A single tryptophan stands out among the leucines, phenylalanines and arginines of a largely helical site on the target, a DUF393 domain-containing protein from Actinomycetes. The binder is a 70-residue miniprotein that meets this site with two helices. All structures and binding effects here are computational predictions, with no experimental measurement behind them.

Target sequence: MLHNLVDLVFDGQCGFCTRAAYAIKRLDRKARIRLHPAQRPGVHERFSLTEADTQEAAWAFTHDRSAAGAESINLVLDVTFGTRLFTQFYRLPGIRNLQDLAYTWVAQHRYLLRGTTPWCQSHPGDCHLGTQTAHCSL

Starting binder: SEEEEEEEELLELPLEAMYLFFTGNFSLAYRVAELNDDDDSEEFKERILEGLDIFDEFMEDVFEEIRARR

Every mutation is in the binder. Each variant is made from and compared with the baseline, the best design up to that point.

## Variant 1

Pro14Ile+Met18Lys leads to a predicted loss of affinity. In the binder's first helix, Pro14 rests against target Ala102, Trp105 and Val106, and Met18 against target Ala102 and Tyr103. In the variant the binder shifts, Ile14 meets target Leu113 instead, and Lys18 finds no stable partner. A charge may be unwelcome on this nonpolar patch, though either mutation could be responsible. The starting design remains the baseline.

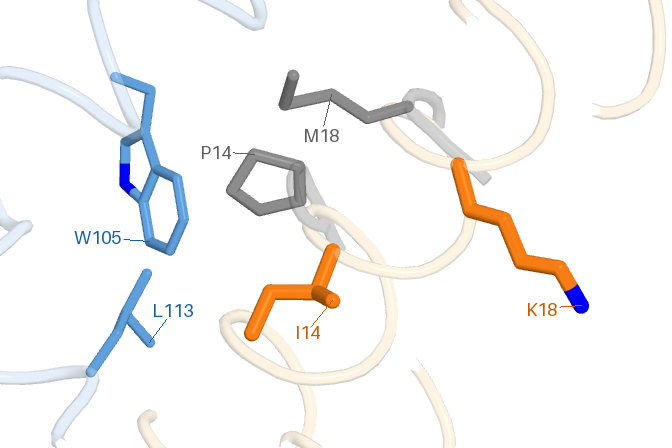
Pro14Ile+Met18Lys near target Trp105 and Leu113, with the old binder overlaid on the new pose, old side chains gray, new ones orange and target residues blue. Each close-up shows one of several predicted models, with close polar atoms joined by dashes; the description keeps to bonds found in a majority of the models.

## Variant 2

For this binder, Met18Leu+Val62Thr is predicted to help binding. Leu18 keeps methionine's contact with target Ala102 but not Tyr103. In the second helix, Thr62 touches target Phe16 as valine did, reaches Leu113 and hydrogen-bonds to Arg19, which loses its salt bridge to binder Glu65. Threonine adds a hydroxyl to a valine-like shape, plausibly suiting this mixed polar and nonpolar spot. The credit cannot be divided, and both mutations enter the baseline.

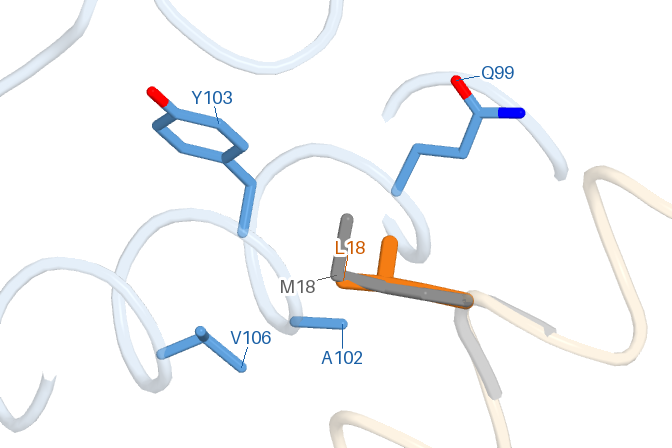
Met18Leu with target Gln99, Ala102, Tyr103 and Val106.

## Variant 3

The binder is changed by Ala17Leu+Ile66Leu, and modelled binding is impaired. Leu17 lies against target Leu98 and Ala102, where alanine only grazed the latter. Leu66, however, almost loses isoleucine's contact with target Leu113, and binder Glu65 lets go of target residues 113 to 115. The losses along this loop may outweigh the added packing. Neither mutation is kept.

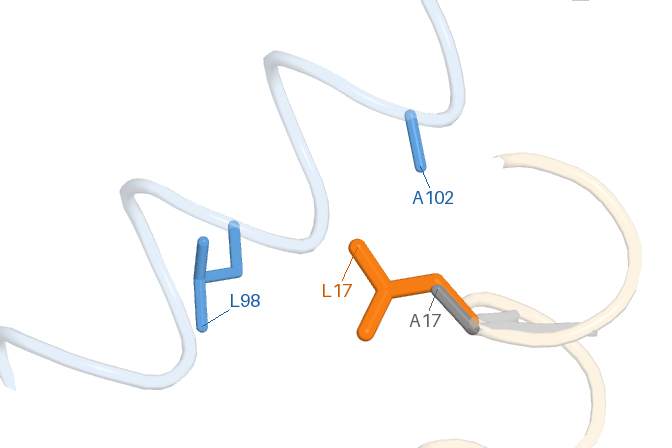
Ala17Leu with target Leu98 and Ala102.

## Variant 4

Leu15Tyr+Gly51Lys, assessed against the target, shows a large loss in predicted affinity. In the baseline, Leu15 contacts target Val106 and Gly51 just brushes target Leu27 and Phe81. The variant cannot be placed reliably, so its contacts offer no explanation. Lysine might crowd the interface or repel nearby target Arg29, but the tyrosine could also be at fault. The pair is dropped.

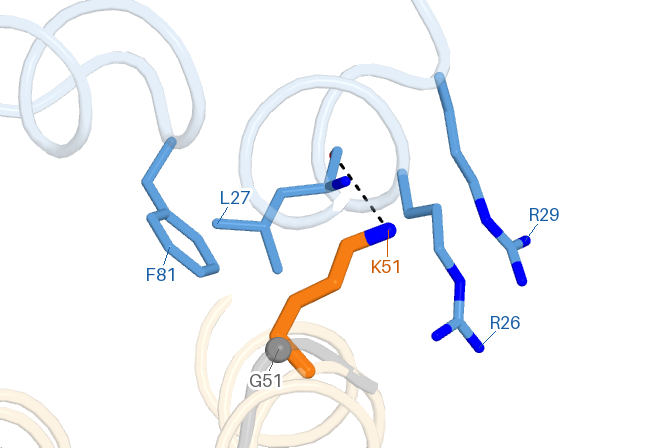
Gly51Lys with target Arg26, Leu27, Arg29 and Phe81.

## Variant 5

Leu10Trp+Gly51Asp probably binds more loosely than the baseline, as computed. Trp10 stays against target Trp105 but lacks the backbone hydrogen bond that Leu10 made to it. Asp51 presses against target Leu27 and Phe81 and forms a salt bridge with Arg29, yet contacts with target Thr83, Gln99 and Val106 are lost elsewhere. Both charges at position 51 now accompany a loss, hinting at a shortage of room, although neither is tested alone. The baseline stands.

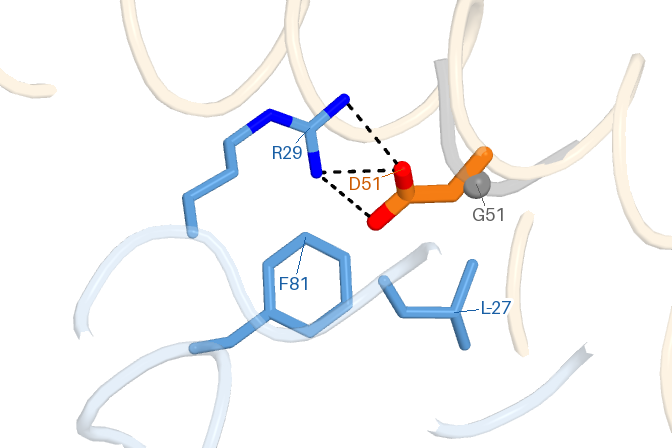
Gly51Asp with target Leu27, Arg29 and Phe81.

## Variant 6

Ala29Gly+Arg47Gln amounts to a predicted setback. Binder Ala29 lightly touches target Leu85, Phe86 and Phe89, whereas glycine skims only Leu85. Gln47 removes a like-charge pairing with target Arg29 and moves its hydrogen bond from the backbone of target Leu27 to that of Thr80. Binder Ile48 also loses target Phe86. Any electrostatic relief may be outweighed by poorer packing or by glycine loosening the first helix. Neither mutation is retained.

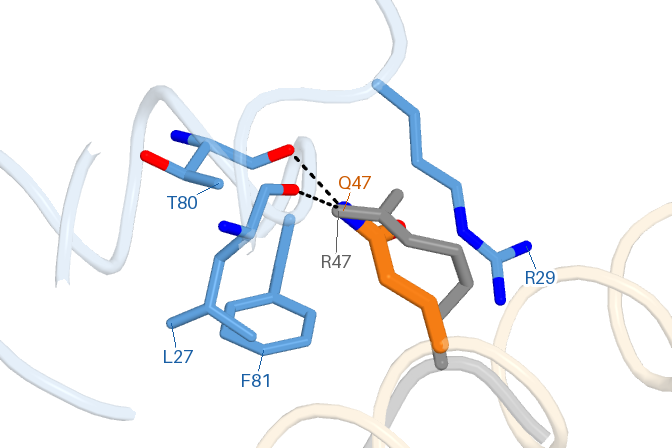
Arg47Gln with target Leu27, Arg29, Thr80 and Phe81.

## Variant 7

Arg69Met leaves predicted affinity about level. Near the binder's C-terminus, a hydrogen bond to the backbone of target Leu112 gives way to nonpolar contact with target Leu113. This peripheral position appears to accept either chemistry. The baseline keeps Arg69.

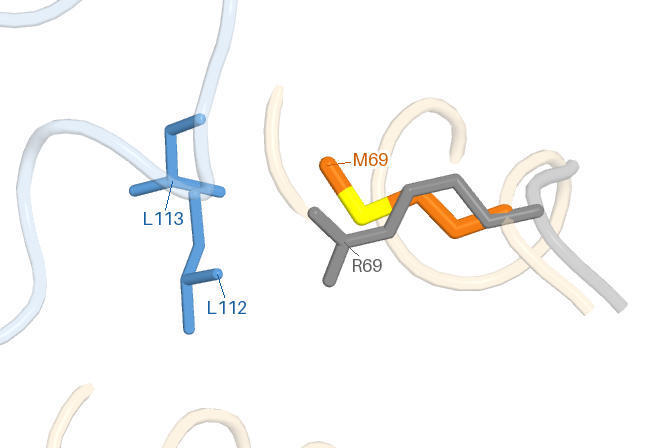
Arg69Met with target Leu112 and Leu113.

## Variant 8

For this binder, Ile48Val+Thr62Ile is expected to hinder binding. The shorter Val48 keeps target Phe81 but loses Phe86. Ile62 gives up threonine's contacts with target Phe16 and Leu113 and its hydrogen bond to Arg19, meeting Val106 instead as the binder shifts. The result is consistent with a preference for a small polar residue at 62, though reduced packing at 48 may contribute. Both mutations are discarded.

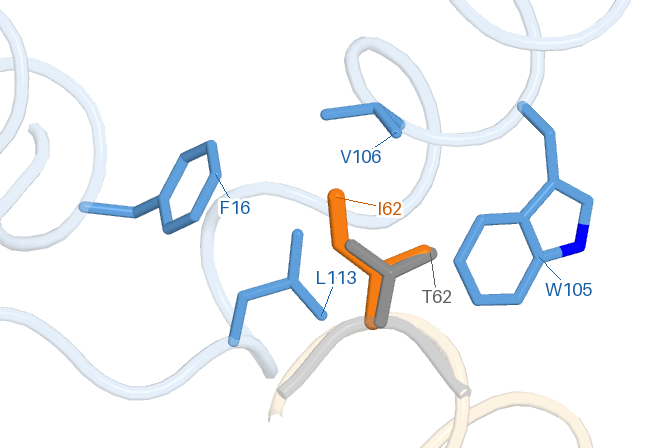
Thr62Ile with target Phe16, Trp105, Val106 and Leu113, the old binder overlaid on the new pose.

## Variant 9

The binder is changed by Phe44Leu+Ile48Leu, with no net effect on computed binding. Leu44 keeps phenylalanine's contact with target Thr83 and adds Phe81. Leu48, unlike valine, spans target Phe81 and Phe86 as isoleucine does, suggesting that reach matters more here than branching. The baseline is unchanged.

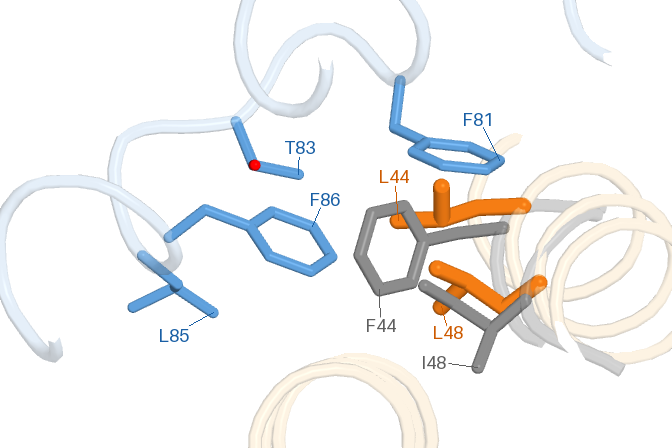
Phe44Leu+Ile48Leu with target Phe81, Thr83, Leu85 and Phe86.

## Variant 10

Phe21Thr, assessed against the target, shows a gain in predicted affinity. Threonine retains the ring's contacts with target Ile95, Leu98 and Gln99 and adds a hydrogen bond to Gln99. Nearby, binder Ala17 now meets target Leu98, and binder Leu18 reaches target Gln99 and Tyr103. The smaller side chain probably lets the first helix settle closer while satisfying a polar group. This mutation, tested alone, joins the baseline.

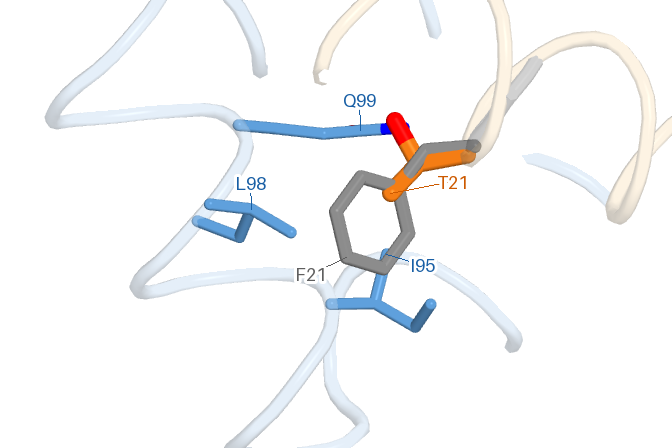
Phe21Thr with target Ile95, Leu98 and Gln99.

## Variant 11

Leu15Phe+Asn25Ser is probably indistinguishable from the baseline in modelled binding. Phe15 extends leucine's contact with target Val106 to Phe16 and Leu113, while Ser25 lies against target Phe86 and Phe89 as asparagine did. Other binder residues lose contacts with target Leu77, Tyr103 and Val106, perhaps offsetting the ring's contribution. An aromatic residue can apparently fit at 15, but the pair is not kept.

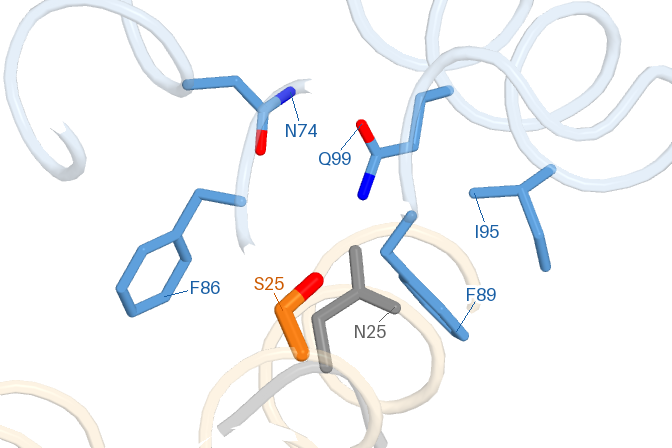
Asn25Ser with target Asn74, Phe86, Phe89, Ile95 and Gln99.

## Variant 12

Pro14Asn+Asn25Glu amounts to a predicted improvement. Asn14 keeps target Ala102 and Trp105, while contact with Val106 passes to binder Leu18. Glu25 retains target Phe86 and Phe89, reaches Ile95 and hydrogen-bonds to Gln99. The longer side chain may help, as may removing a proline from within the helix, although the earlier variant with Ile14 shows that removal is no guarantee. Both mutations enter the baseline.

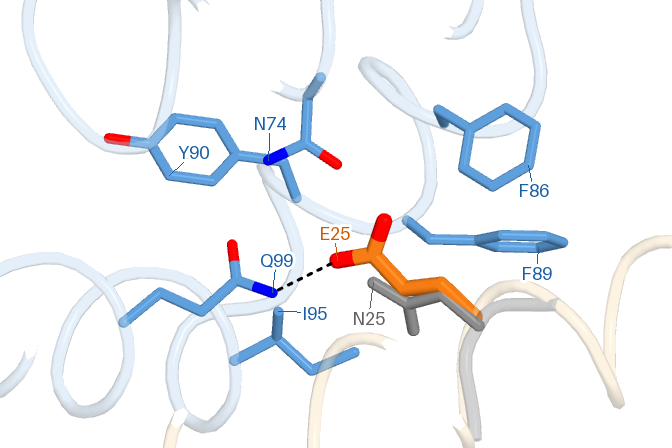
Asn25Glu with target Asn74, Phe86, Phe89, Tyr90, Ile95 and Gln99.

## Variant 13

Phe58Tyr gives about the same predicted affinity. The ring stays against target Phe16, Arg19 and Ala20 but leaves Ala23. A hydrogen bond to the backbone of target Phe16 appears, while one from the binder backbone to Arg19 disappears, seemingly an even exchange. Phe58 stays.

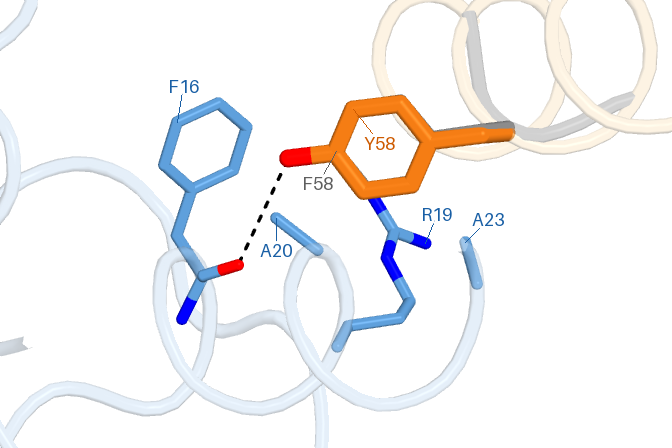
Phe58Tyr with target Phe16, Arg19, Ala20 and Ala23.

## Variant 14

For this binder, Ala17Ile+Leu18Phe is predicted to be binding-neutral. Ile17 adds target Ala102 to alanine's contact with Leu98. Phe18 meets target Ile73 in place of leucine's partners Gln99, Ala102, Tyr103 and Val106. The surface seems to accommodate more than one nonpolar arrangement, and the baseline is retained.

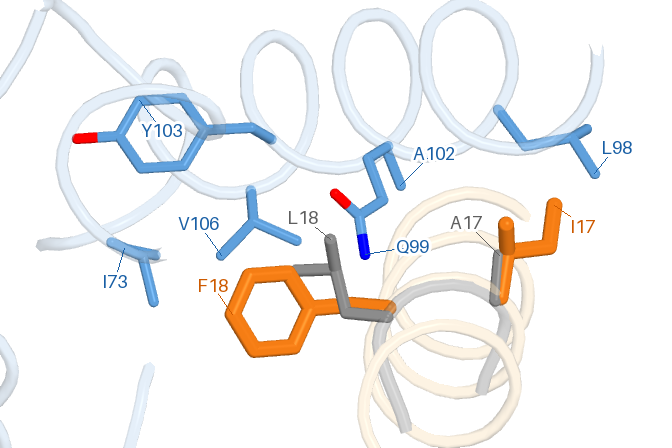
Ala17Ile+Leu18Phe with target Ile73, Leu98, Gln99, Ala102, Tyr103 and Val106.

## Variant 15

The binder is changed by Asn14Ser+Leu18Val, and no net effect on binding is computed. Ser14 matches asparagine's contacts with target Ala102 and Trp105. Of leucine's partners, Val18 keeps only target Ala102, so that broader reach appears dispensable here. Neither mutation is adopted.

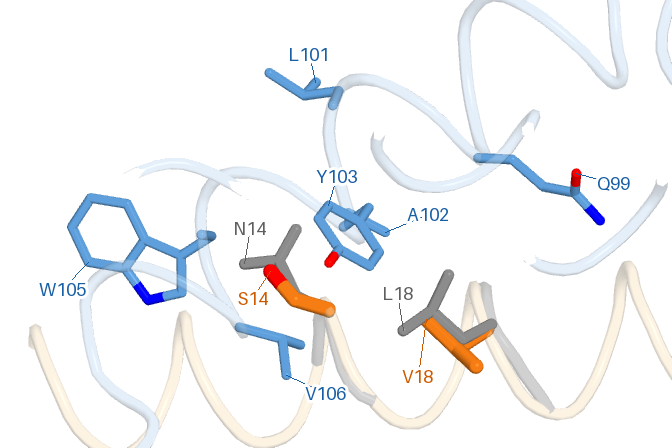
Asn14Ser+Leu18Val with target Gln99, Leu101, Ala102, Tyr103, Trp105 and Val106.

## Variant 16

Leu28Gly, assessed against the target, shows no clear change in predicted affinity. Removing the side chain nearly abolishes its contact with target Phe89, which suggests that this contact contributes little. Leu28 remains in the baseline.

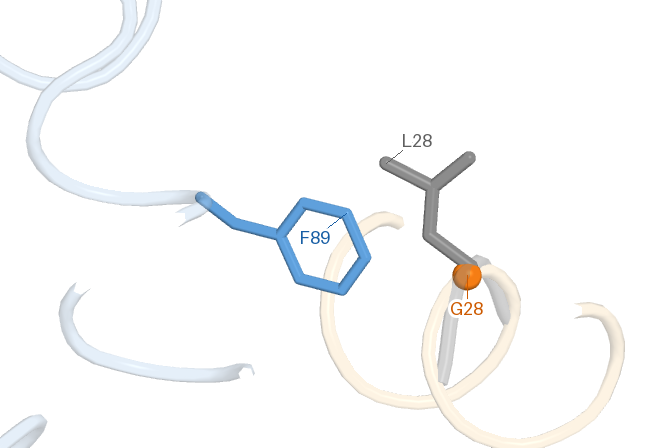
Leu28Gly with target Phe89.

## Variant 17

Glu25Gly is expected to bind much like the baseline. Glycine only skims target Phe86 and Phe89 and loses both Ile95 and the hydrogen bond to Gln99, while binder Thr21 regains contact with target Ile95. The glutamate therefore appears inessential, which points indirectly to Pro14Asn as a source of the gain in variant 12. Glu25 is retained.

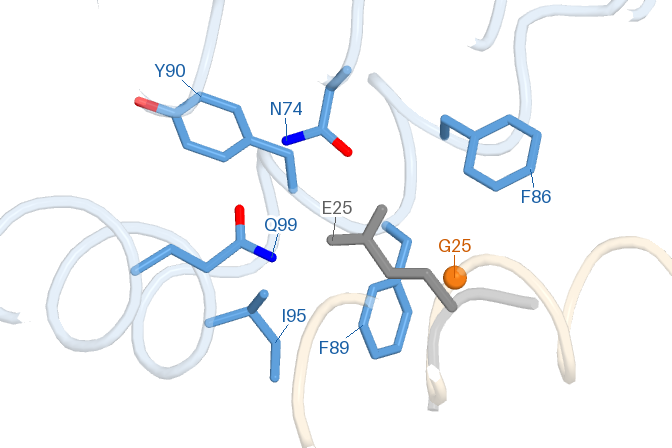
Glu25Gly with target Asn74, Phe86, Phe89, Tyr90, Ile95 and Gln99.

## Variant 18

Leu15Val+Glu25Gln amounts to a neutral change in predicted binding. Val15 largely withdraws from target Val106. Gln25 preserves glutamate's contacts and, with an amide that both donates and accepts, adds hydrogen bonds to target Asn74 and the Phe86 backbone. The effects may cancel, or both positions may simply be permissive. The baseline stands.

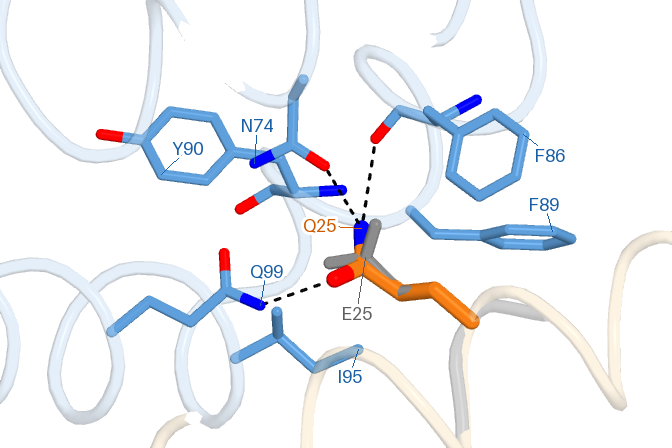
Glu25Gln with target Asn74, Phe86, Phe89, Tyr90, Ile95 and Gln99.

## Variant 19

Glu50Asp results in roughly equal predicted affinity. The shorter acid still forms the salt bridge with target Arg29, so either length seems adequate. Glu50 is kept.

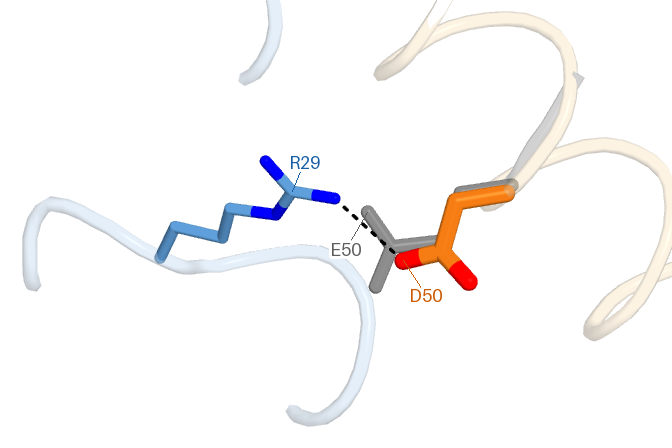
Glu50Asp with target Arg29.

## The resulting design and the site's preferences

The best design is variant 12, which carries Pro14Asn+Met18Leu+Phe21Thr+Asn25Glu+Val62Thr relative to the start. It is predicted to bind far better than the starting design, and its interface is modelled with confidence.

Final binder: SEEEEEEEELLELNLEALYLTFTGEFSLAYRVAELNDDDDSEEFKERILEGLDIFDEFMEDTFEEIRARR

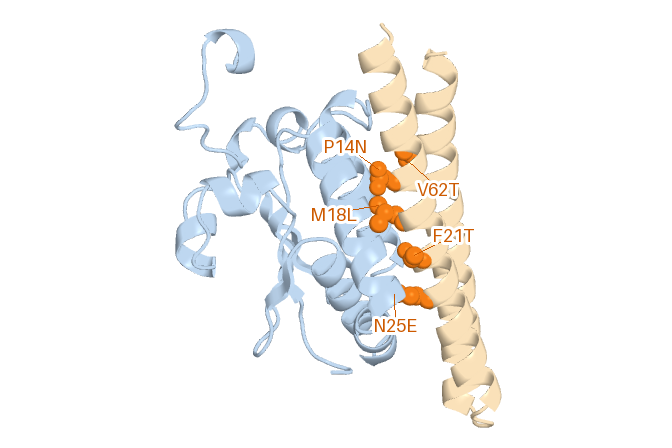
The whole final complex, with the target pale blue, the binder pale orange and side chains that differ from the start as orange spheres.

The predictions favor a mostly nonpolar interface with a few small polar residues. On the binder's first helix, Leu10 and Leu11 cover target Trp105, Val106 and Leu113, while Phe22 and Phe26 sit around target Leu77. Of these, only position 10 is varied, so their roles are inferred mainly from the structure. Threonine at 21, hydrogen-bonded to target Gln99, is the only improvement traced to a single mutation. Position 14 suits asparagine or serine, and 18 accepts several nonpolar side chains.

On the second helix, the models favor isoleucine or leucine at 48 against target Phe81 and Phe86, and accept either aromatic ring at 58 near Phe16. They also favor threonine at 62 beside target Arg19 and isoleucine at 66 against Leu113. Acids at binder positions 50 and 57 pair with target Arg29 and Arg26. Binder positions 25, 28 and 69 appear permissive.

The main things to avoid are charged replacements for Gly51, lysine at 18, glycine at 29 together with glutamine at 47, a shortened side chain at 48, and isoleucine at 14 or 62. Each warning comes from paired mutations and remains tentative.